Side-chain changes in an antibody Fv against an EAL domain-containing protein

The target was an EAL domain-containing protein from Planctomycetota, possibly a single domain of it: MDTKVVLDELMELLEKNGVKIRKDSLGGGGSGLCKLKEGYFFFWDIDSNSYENALNCARAVKEIVDIETIYLRPEVREFIENH

The starting Fv, numbered sequentially along each chain, was: VH: QVQLQQSGPRLVRPSQTLSLTCAISGDSISTSLAWWSWIRQSPSRGLEWLGRTFPQMKGRNDYAVSVKSRITVNPDTSRNQFTLQLNSVTPEDTALYYCARTDLSLTSRFEHYFDYWGQGTLVTVSS VL: QSALTQPASVSGSPGQSITISCTGTSSDIDDDDSINWYQQHPDKAPKVLLYEVSKRPSGVSSRFSGSKSGNTASLTISGLQAEDQADYHCSSLVRGIGTVFGGGTKLTVL

Modelled complex:
Amino acid sequence: MDTKVVLDELMELLEKNGVKIRKDSLGGGGSGLCKLKEGYFFFWDIDSNSYENALNCARAVKEIVDIETIYLRPEVREFIENH
Amino acid sequence: QVQLQQSGPRLVRPSQTLSLTCAISGDSISTSLAWWSWIRQSPSRGLEWLGRTFPQMKGRNDYAVSVKSRITVNPDTSRNQFTLQLNSVTPEDTALYYCARTDLSLTSRFEHYFDYWGQGTLVTVSS
Amino acid sequence: QSALTQPASVSGSPGQSITISCTGTSSDIDDDDSINWYQQHPDKAPKVLLYEVSKRPSGVSSRFSGSKSGNTASLTISGLQAEDQADYHCSSLVRGIGTVFGGGTKLTVL
Repeated sequence: MDTKVVLDELMELLEKNGVKIRKDSLGGGGSGLCKLKEGYFFFWDIDSNSYENALNCARAVKEIVDIETIYLRPEVREFIENH
Repeated sequence: QVQLQQSGPRLVRPSQTLSLTCAISGDSISTSLAWWSWIRQSPSRGLEWLGRTFPQMKGRNDYAVSVKSRITVNPDTSRNQFTLQLNSVTPEDTALYYCARTDLSLTSRFEHYFDYWGQGTLVTVSS
Repeated sequence: QSALTQPASVSGSPGQSITISCTGTSSDIDDDDSINWYQQHPDKAPKVLLYEVSKRPSGVSSRFSGSKSGNTASLTISGLQAEDQADYHCSSLVRGIGTVFGGGTKLTVL
């Protein structure tokens, strides 16, 4: 529903699973999961809209988290499954 | 503990290339989780971010739109330094130039402050 | 929109509190937690005082505090001291641009 709220919940889920979040201006389309020397980082690109950032965050969640083993609010689970 | 030491010419003629070097001590450009930036300061424009490099992300570079066609920022891992090249300079490029670091390893989600700065190099572009 | 507006100068006496404002558009400030403040003494490089609106790096005095309301960020210096006489710059991330600095504020300690 509100993609900004969905994005926040997805980022919180990533953080609980050891992923670091970094907000930056990356030119649009720069958001995503990146493996660096100290572990996984999710880059949150302010040059993209909240929907695009939430999509890439959901893809990162699918890569990092076994969502079949945890509770997610229905709206968040649906968002992950639709992409 | 981290120190950024700048070097380069202080006078450049119009249409030439401005080249500056930032040497790093107390940190490693090849292993640090950090952005390395160039920033300039002039009376008419104040502080102005120009560009940056992130060697850990395969040398990713970002440049300000105002200089994007003329600027190159390069890491030099063998010498633990990074450089600024600004082509085709005009008198409007006269400024005090700084290099600076943004550390990604120690801050919260918002990794966008410059924790260490070089001493500054005043570059005059004049005939 | 790309400019962050600061007063050109402010002044105060030792022991007083002063506040320096930094105002942008709603796209520059209101939704952005990336507000930073830098102190710059004459002939010196800037030094970070605050990041993420109100957080202090290690070694920065608790006399420096920050807040944001709407599209205006504020730096407050309490217990003003002579060494606080300097230029102060705010900065923010701006969509489509990257890091933008305010025009700077000269603080004079009377």

All structures and shifts in binding described here were computed, and none was measured.

The first variant changed heavy-chain arginine 109 to histidine and scored far below the starting design. The arginine had lain against target Met11 and Ile21, formed a salt bridge with Glu15 and made a backbone hydrogen bond with Lys23. The variant could not be placed reliably, but a shorter, mostly neutral histidine would probably miss that salt bridge.

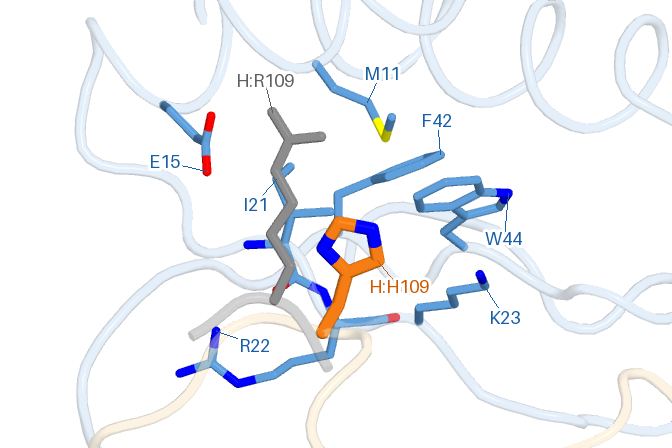
Heavy-chain arginine 109 (gray) to histidine (orange), overlaid on the earlier pose, with target residues including Met11, Glu15 and Ile21 in blue. Dashes in these pictures mark polar contacts in a single prediction; some don't hold up in repeat predictions, and the text doesn't count them.

Changing heavy-chain phenylalanine 54 to isoleucine and histidine 112 to arginine gave a variant far inferior by the score. The phenylalanine had touched target Leu36, and the histidine had hydrogen-bonded to target Asp24. No dependable pose emerged, and neither change could be blamed alone.

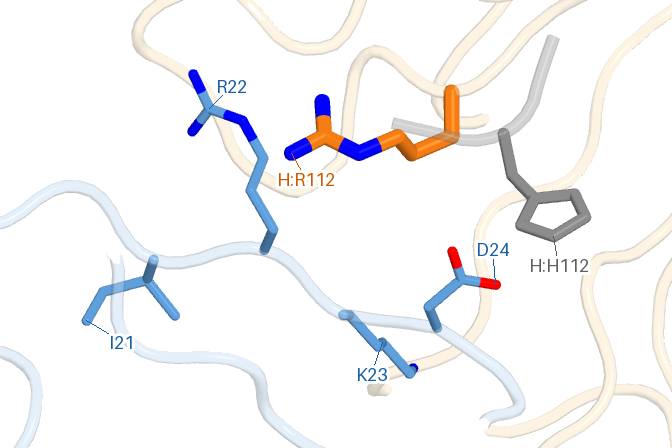
Heavy-chain histidine 112 to arginine, overlaid on the earlier pose near target Lys23 and Asp24.

Heavy-chain phenylalanine 54 to arginine, paired with heavy-chain glutamine 56 to histidine, scored below the incumbent. The arginine gave up the ring's packing on target Leu36, while position 56 remained marginal. Heavy-chain Trp35 and Arg52 also lost hydrogen bonds to target Asp24 and Ser25, respectively. A charge may have suited this nonpolar patch poorly.

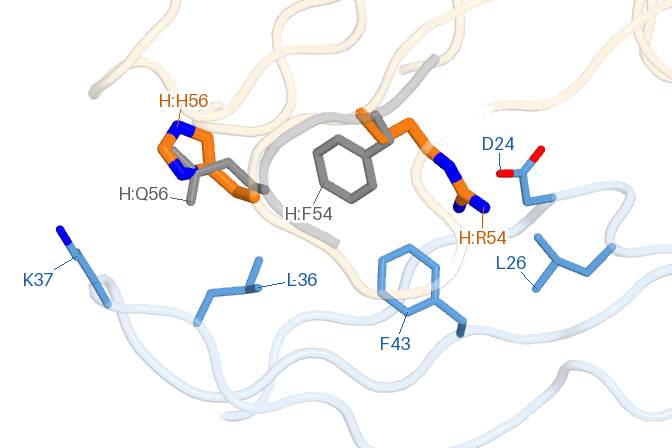
Heavy-chain phenylalanine 54 to arginine and glutamine 56 to histidine, with target Asp24, Leu26 and Leu36.

With heavy-chain leucine 33 changed to tyrosine, the design scored about level with the incumbent, which was retained. Tyrosine kept the contacts with target Leu36, Glu38 and Phe41 and added hydrogen bonds to the backbone of Lys37 and Glu38. Those bonds may only have repaid the cost of stripping water from the polar groups.

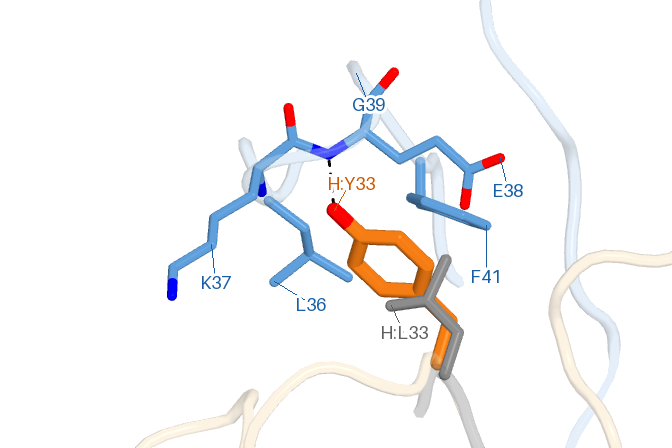
Heavy-chain leucine 33 to tyrosine, beside target Leu36, Lys37, Glu38 and Phe41.

The next variant combined heavy-chain arginine 60 to serine with light-chain aspartate 33 to glutamate, and was expected to be a much weaker binder. The arginine had rested on target Leu26 and bonded to its backbone, whereas the aspartate had no lasting contact. That made the arginine's loss the likelier cause, though the paired changes and an uncertain pose left this unproven.

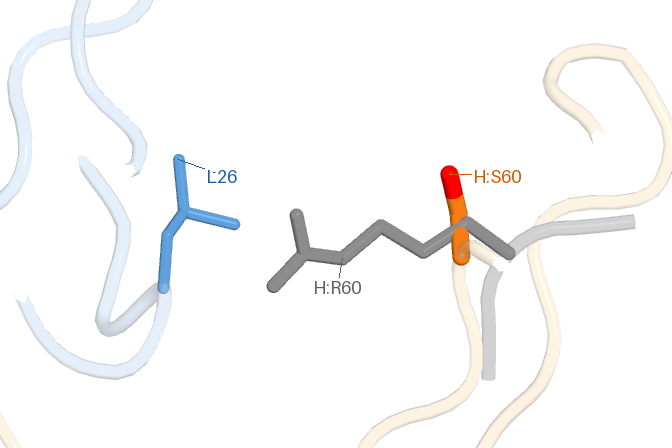
Heavy-chain arginine 60 to serine, overlaid on the earlier pose beside target Leu26.

Heavy-chain leucine 33 to isoleucine scored above the starting design and became the incumbent. Isoleucine still met target Leu36 and Phe41, though not Glu38 in this model, and heavy-chain Leu104 gained contact with target Phe43. Branching nearer the backbone may have fitted this hydrophobic surface more snugly.

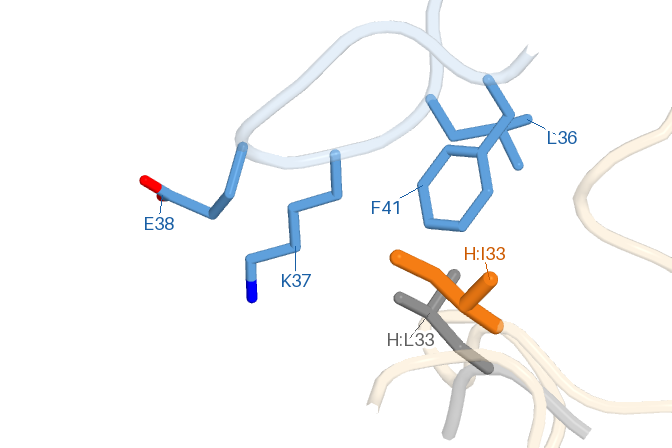
Heavy-chain leucine 33 to isoleucine, with target Leu36, Glu38 and Phe41.

On that background, heavy-chain serine 108 to glutamate with arginine 109 to serine was far inferior by the score. The old serine's backbone had bonded to target Arg22, and the arginine had paired with target Glu15. The new geometry was unresolved. Both variants lacking heavy-chain Arg109 fared badly, suggesting that its reach and charge mattered, although the glutamate could have contributed here.

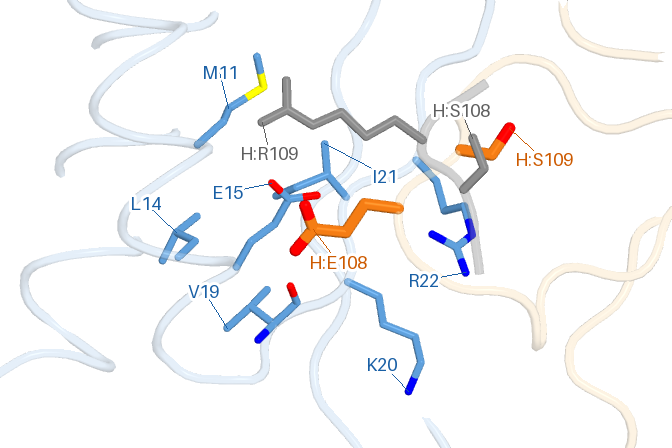
Heavy-chain serine 108 to glutamate and arginine 109 to serine, overlaid on the earlier pose near target Met11, Glu15 and Arg22.

Changing heavy-chain isoleucine 33 to methionine was expected to give a weaker binder. Methionine reached target Glu38 as well as Leu36 and Phe41, but heavy-chain Leu104 lost target Phe43. Since leucine and tyrosine had also trailed isoleucine, a compact, less flexible shape seemed to count for more than reach.

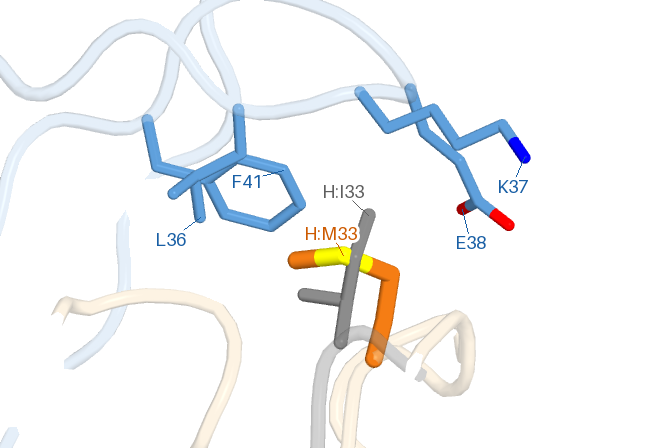
Heavy-chain isoleucine 33 to methionine, beside target Leu36, Glu38 and Phe41.

Heavy-chain isoleucine 33 to leucine, together with heavy-chain arginine 60 to leucine, scored far below the incumbent. The pose shifted: position 33 traded target Phe41 for Phe43, and position 60 left target Leu26 for Gly30. Heavy-chain Trp35 and Arg52 both lost their bonds to target Asp24. The drop exceeded the earlier gap between leucine and isoleucine, which again pointed toward a role for the arginine.

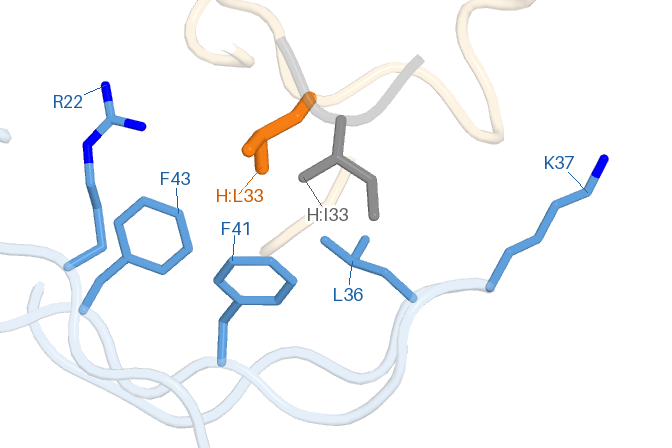
Heavy-chain isoleucine 33 to leucine, with target Leu36, Phe41 and Phe43.

A variant carrying heavy-chain methionine 57 to valine and light-chain serine 34 to isoleucine was superior by the score, and both changes were kept. Valine gave up methionine's contact with target Phe43 and only grazed Cys34 and Leu36. The isoleucine settled against target Lys23, which serine had scarcely reached. Covering lysine's hydrocarbon stem could have helped, but neither change was tested alone.

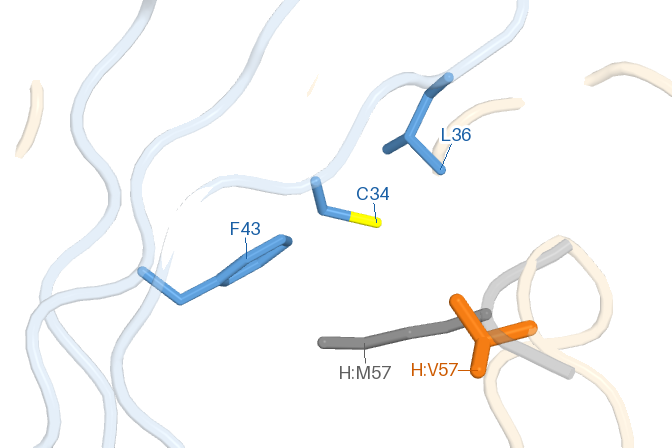
Heavy-chain methionine 57 to valine, near target Cys34, Leu36 and Phe43.

Heavy-chain leucine 106 to tyrosine was expected to make a stronger binder and was carried forward. Leucine's backbone had bonded to target Arg22, yet tyrosine made no persistent contact. Instead, heavy-chain Thr107 gained backbone and side-chain hydrogen bonds to that arginine as heavy-chain Ser108 lost its own bond, and heavy-chain Ser105 bonded to target Glu38. The benefit was probably indirect, through a rearranged loop.

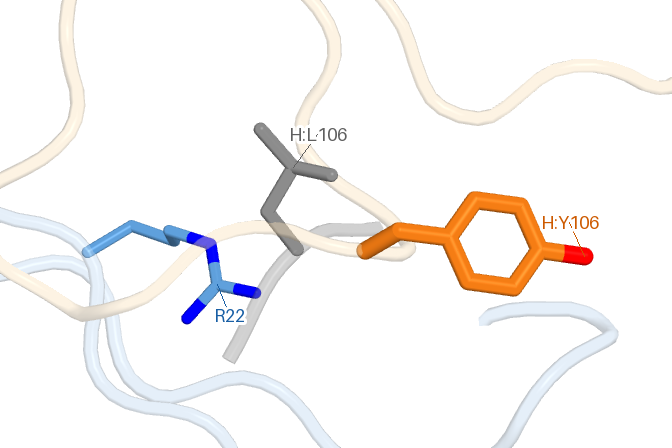
Heavy-chain leucine 106 to tyrosine, with target Arg22.

When heavy-chain threonine 107 was changed to leucine, the variant scored below the incumbent. The backbone bond to target Arg22 survived, but leucine had no hydroxyl to supply the side-chain bond. A new backbone bond from light-chain Asp31 to target Lys23 apparently did not compensate.

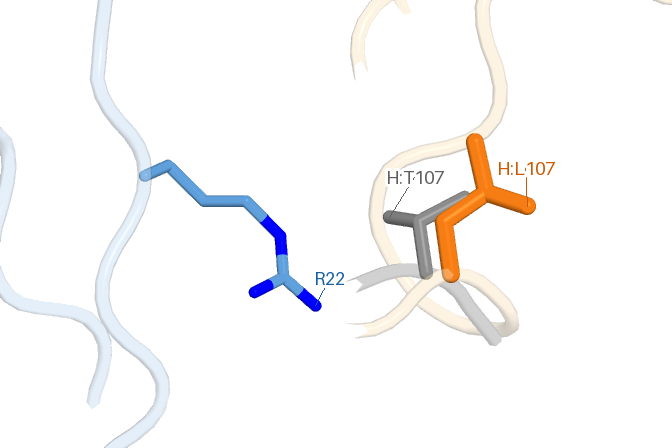
Heavy-chain threonine 107 to leucine, beside target Arg22.

Heavy-chain serine 105 to asparagine plus serine 108 to leucine was inferior by the score. Asparagine bonded to target Lys20 but merely touched Glu38, to which serine had hydrogen-bonded, and position 108 went from faint contact to none that held. Heavy-chain Thr107 also lost its bonds to target Arg22, so the larger residues may have disturbed the loop.

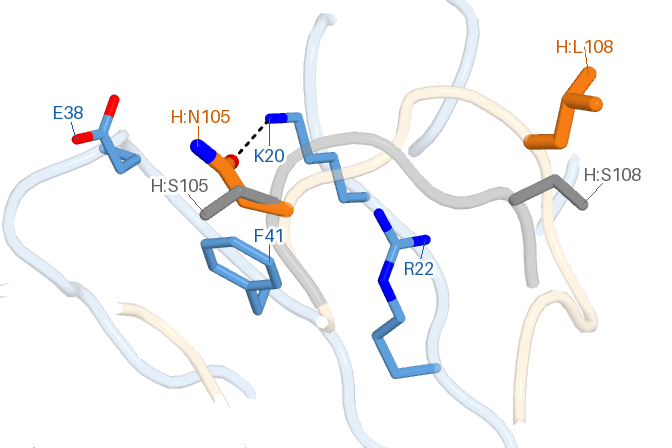
Heavy-chain serine 105 to asparagine and serine 108 to leucine, with target Lys20, Arg22 and Glu38.

Light-chain leucine 93 to alanine scored far below the incumbent. Leucine had covered target Asp24, Ser25 and Ile46, while alanine only brushed Ile46. Bonding shifted elsewhere too, with heavy-chain Arg60 losing its bond to target Leu26. The leucine's bulk probably helped seat the wider interface.

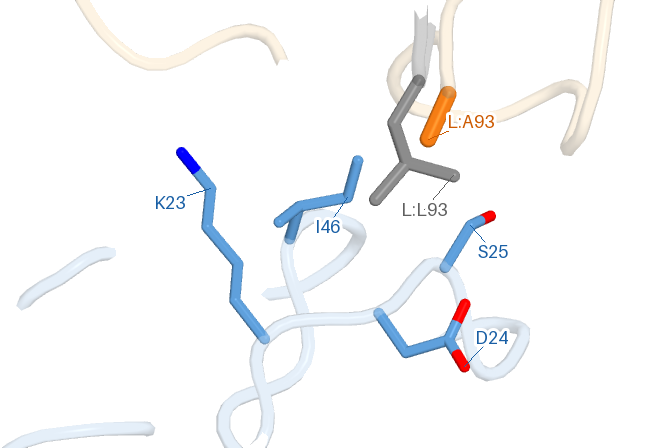
Light-chain leucine 93 to alanine, near target Asp24, Ser25 and Ile46.

The variant with heavy-chain leucine 104 to glutamate and light-chain aspartate 33 to glutamine was expected to be a weaker binder. Glutamate gained a salt bridge with target Arg22, and glutamine a hydrogen bond to target Lys23. However, the glutamate lost leucine's packing on target Phe43 and sat near the like charge of Asp24, from which heavy-chain His112 disengaged. Repulsion and lost packing plausibly outweighed the new bonds.

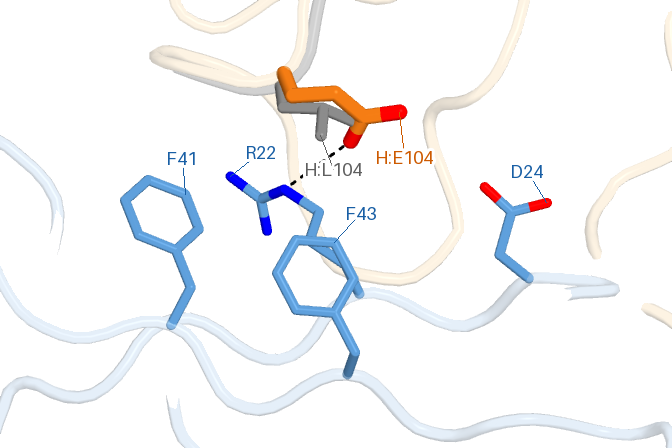
Heavy-chain leucine 104 to glutamate, with target Arg22, Asp24 and Phe43.

The best design overall carried heavy-chain Ile33, Val57 and Tyr106 and light-chain Ile34. It scored far above the start, with a confidently modelled interface.

Its sequence was: VH: QVQLQQSGPRLVRPSQTLSLTCAISGDSISTSIAWWSWIRQSPSRGLEWLGRTFPQVKGRNDYAVSVKSRITVNPDTSRNQFTLQLNSVTPEDTALYYCARTDLSYTSRFEHYFDYWGQGTLVTVSS VL: QSALTQPASVSGSPGQSITISCTGTSSDIDDDDIINWYQQHPDKAPKVLLYEVSKRPSGVSSRFSGSKSGNTASLTISGLQAEDQADYHCSSLVRGIGTVFGGGTKLTVL

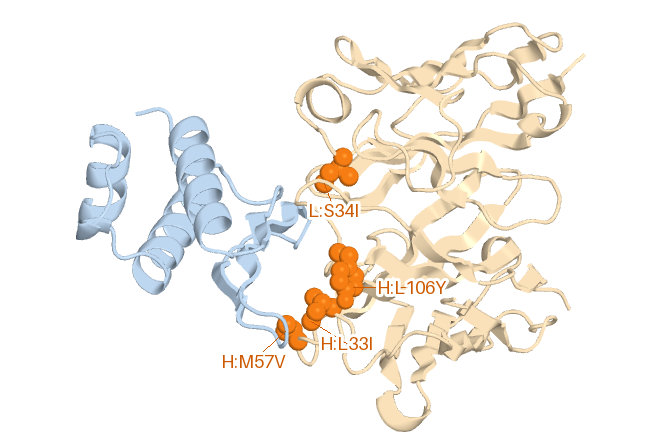
The whole final complex, with the target pale blue, the binder pale orange and side chains that differ from the start as orange spheres.

The predictions favored a binder that held the target's stretch from Lys20 to Leu26 through polar contacts: heavy-chain Trp35, Arg52 and His112 around target Asp24, heavy-chain Arg60 at target Leu26, and small hydroxyl residues at heavy-chain 105 and 107 for target Lys20, Arg22 and nearby Glu38. Heavy-chain 109 appeared to need a long, positive side chain for target Glu15, while tyrosine at heavy-chain 106 seemed to help indirectly.

Around that core, they favored well-fitted nonpolar side chains: heavy-chain Ile33, Phe54 and Leu104 on the target's Leu36, Phe41 and Phe43 patch, light-chain Leu93 on target Ile46, and light-chain Ile34 on target Lys23 in combination with heavy-chain Val57. They disfavored variants that removed heavy-chain Arg60 or Arg109, shrank light-chain Leu93, enlarged the small heavy-chain loop residues, or put charge on the hydrophobic patch, including an acid beside target Asp24.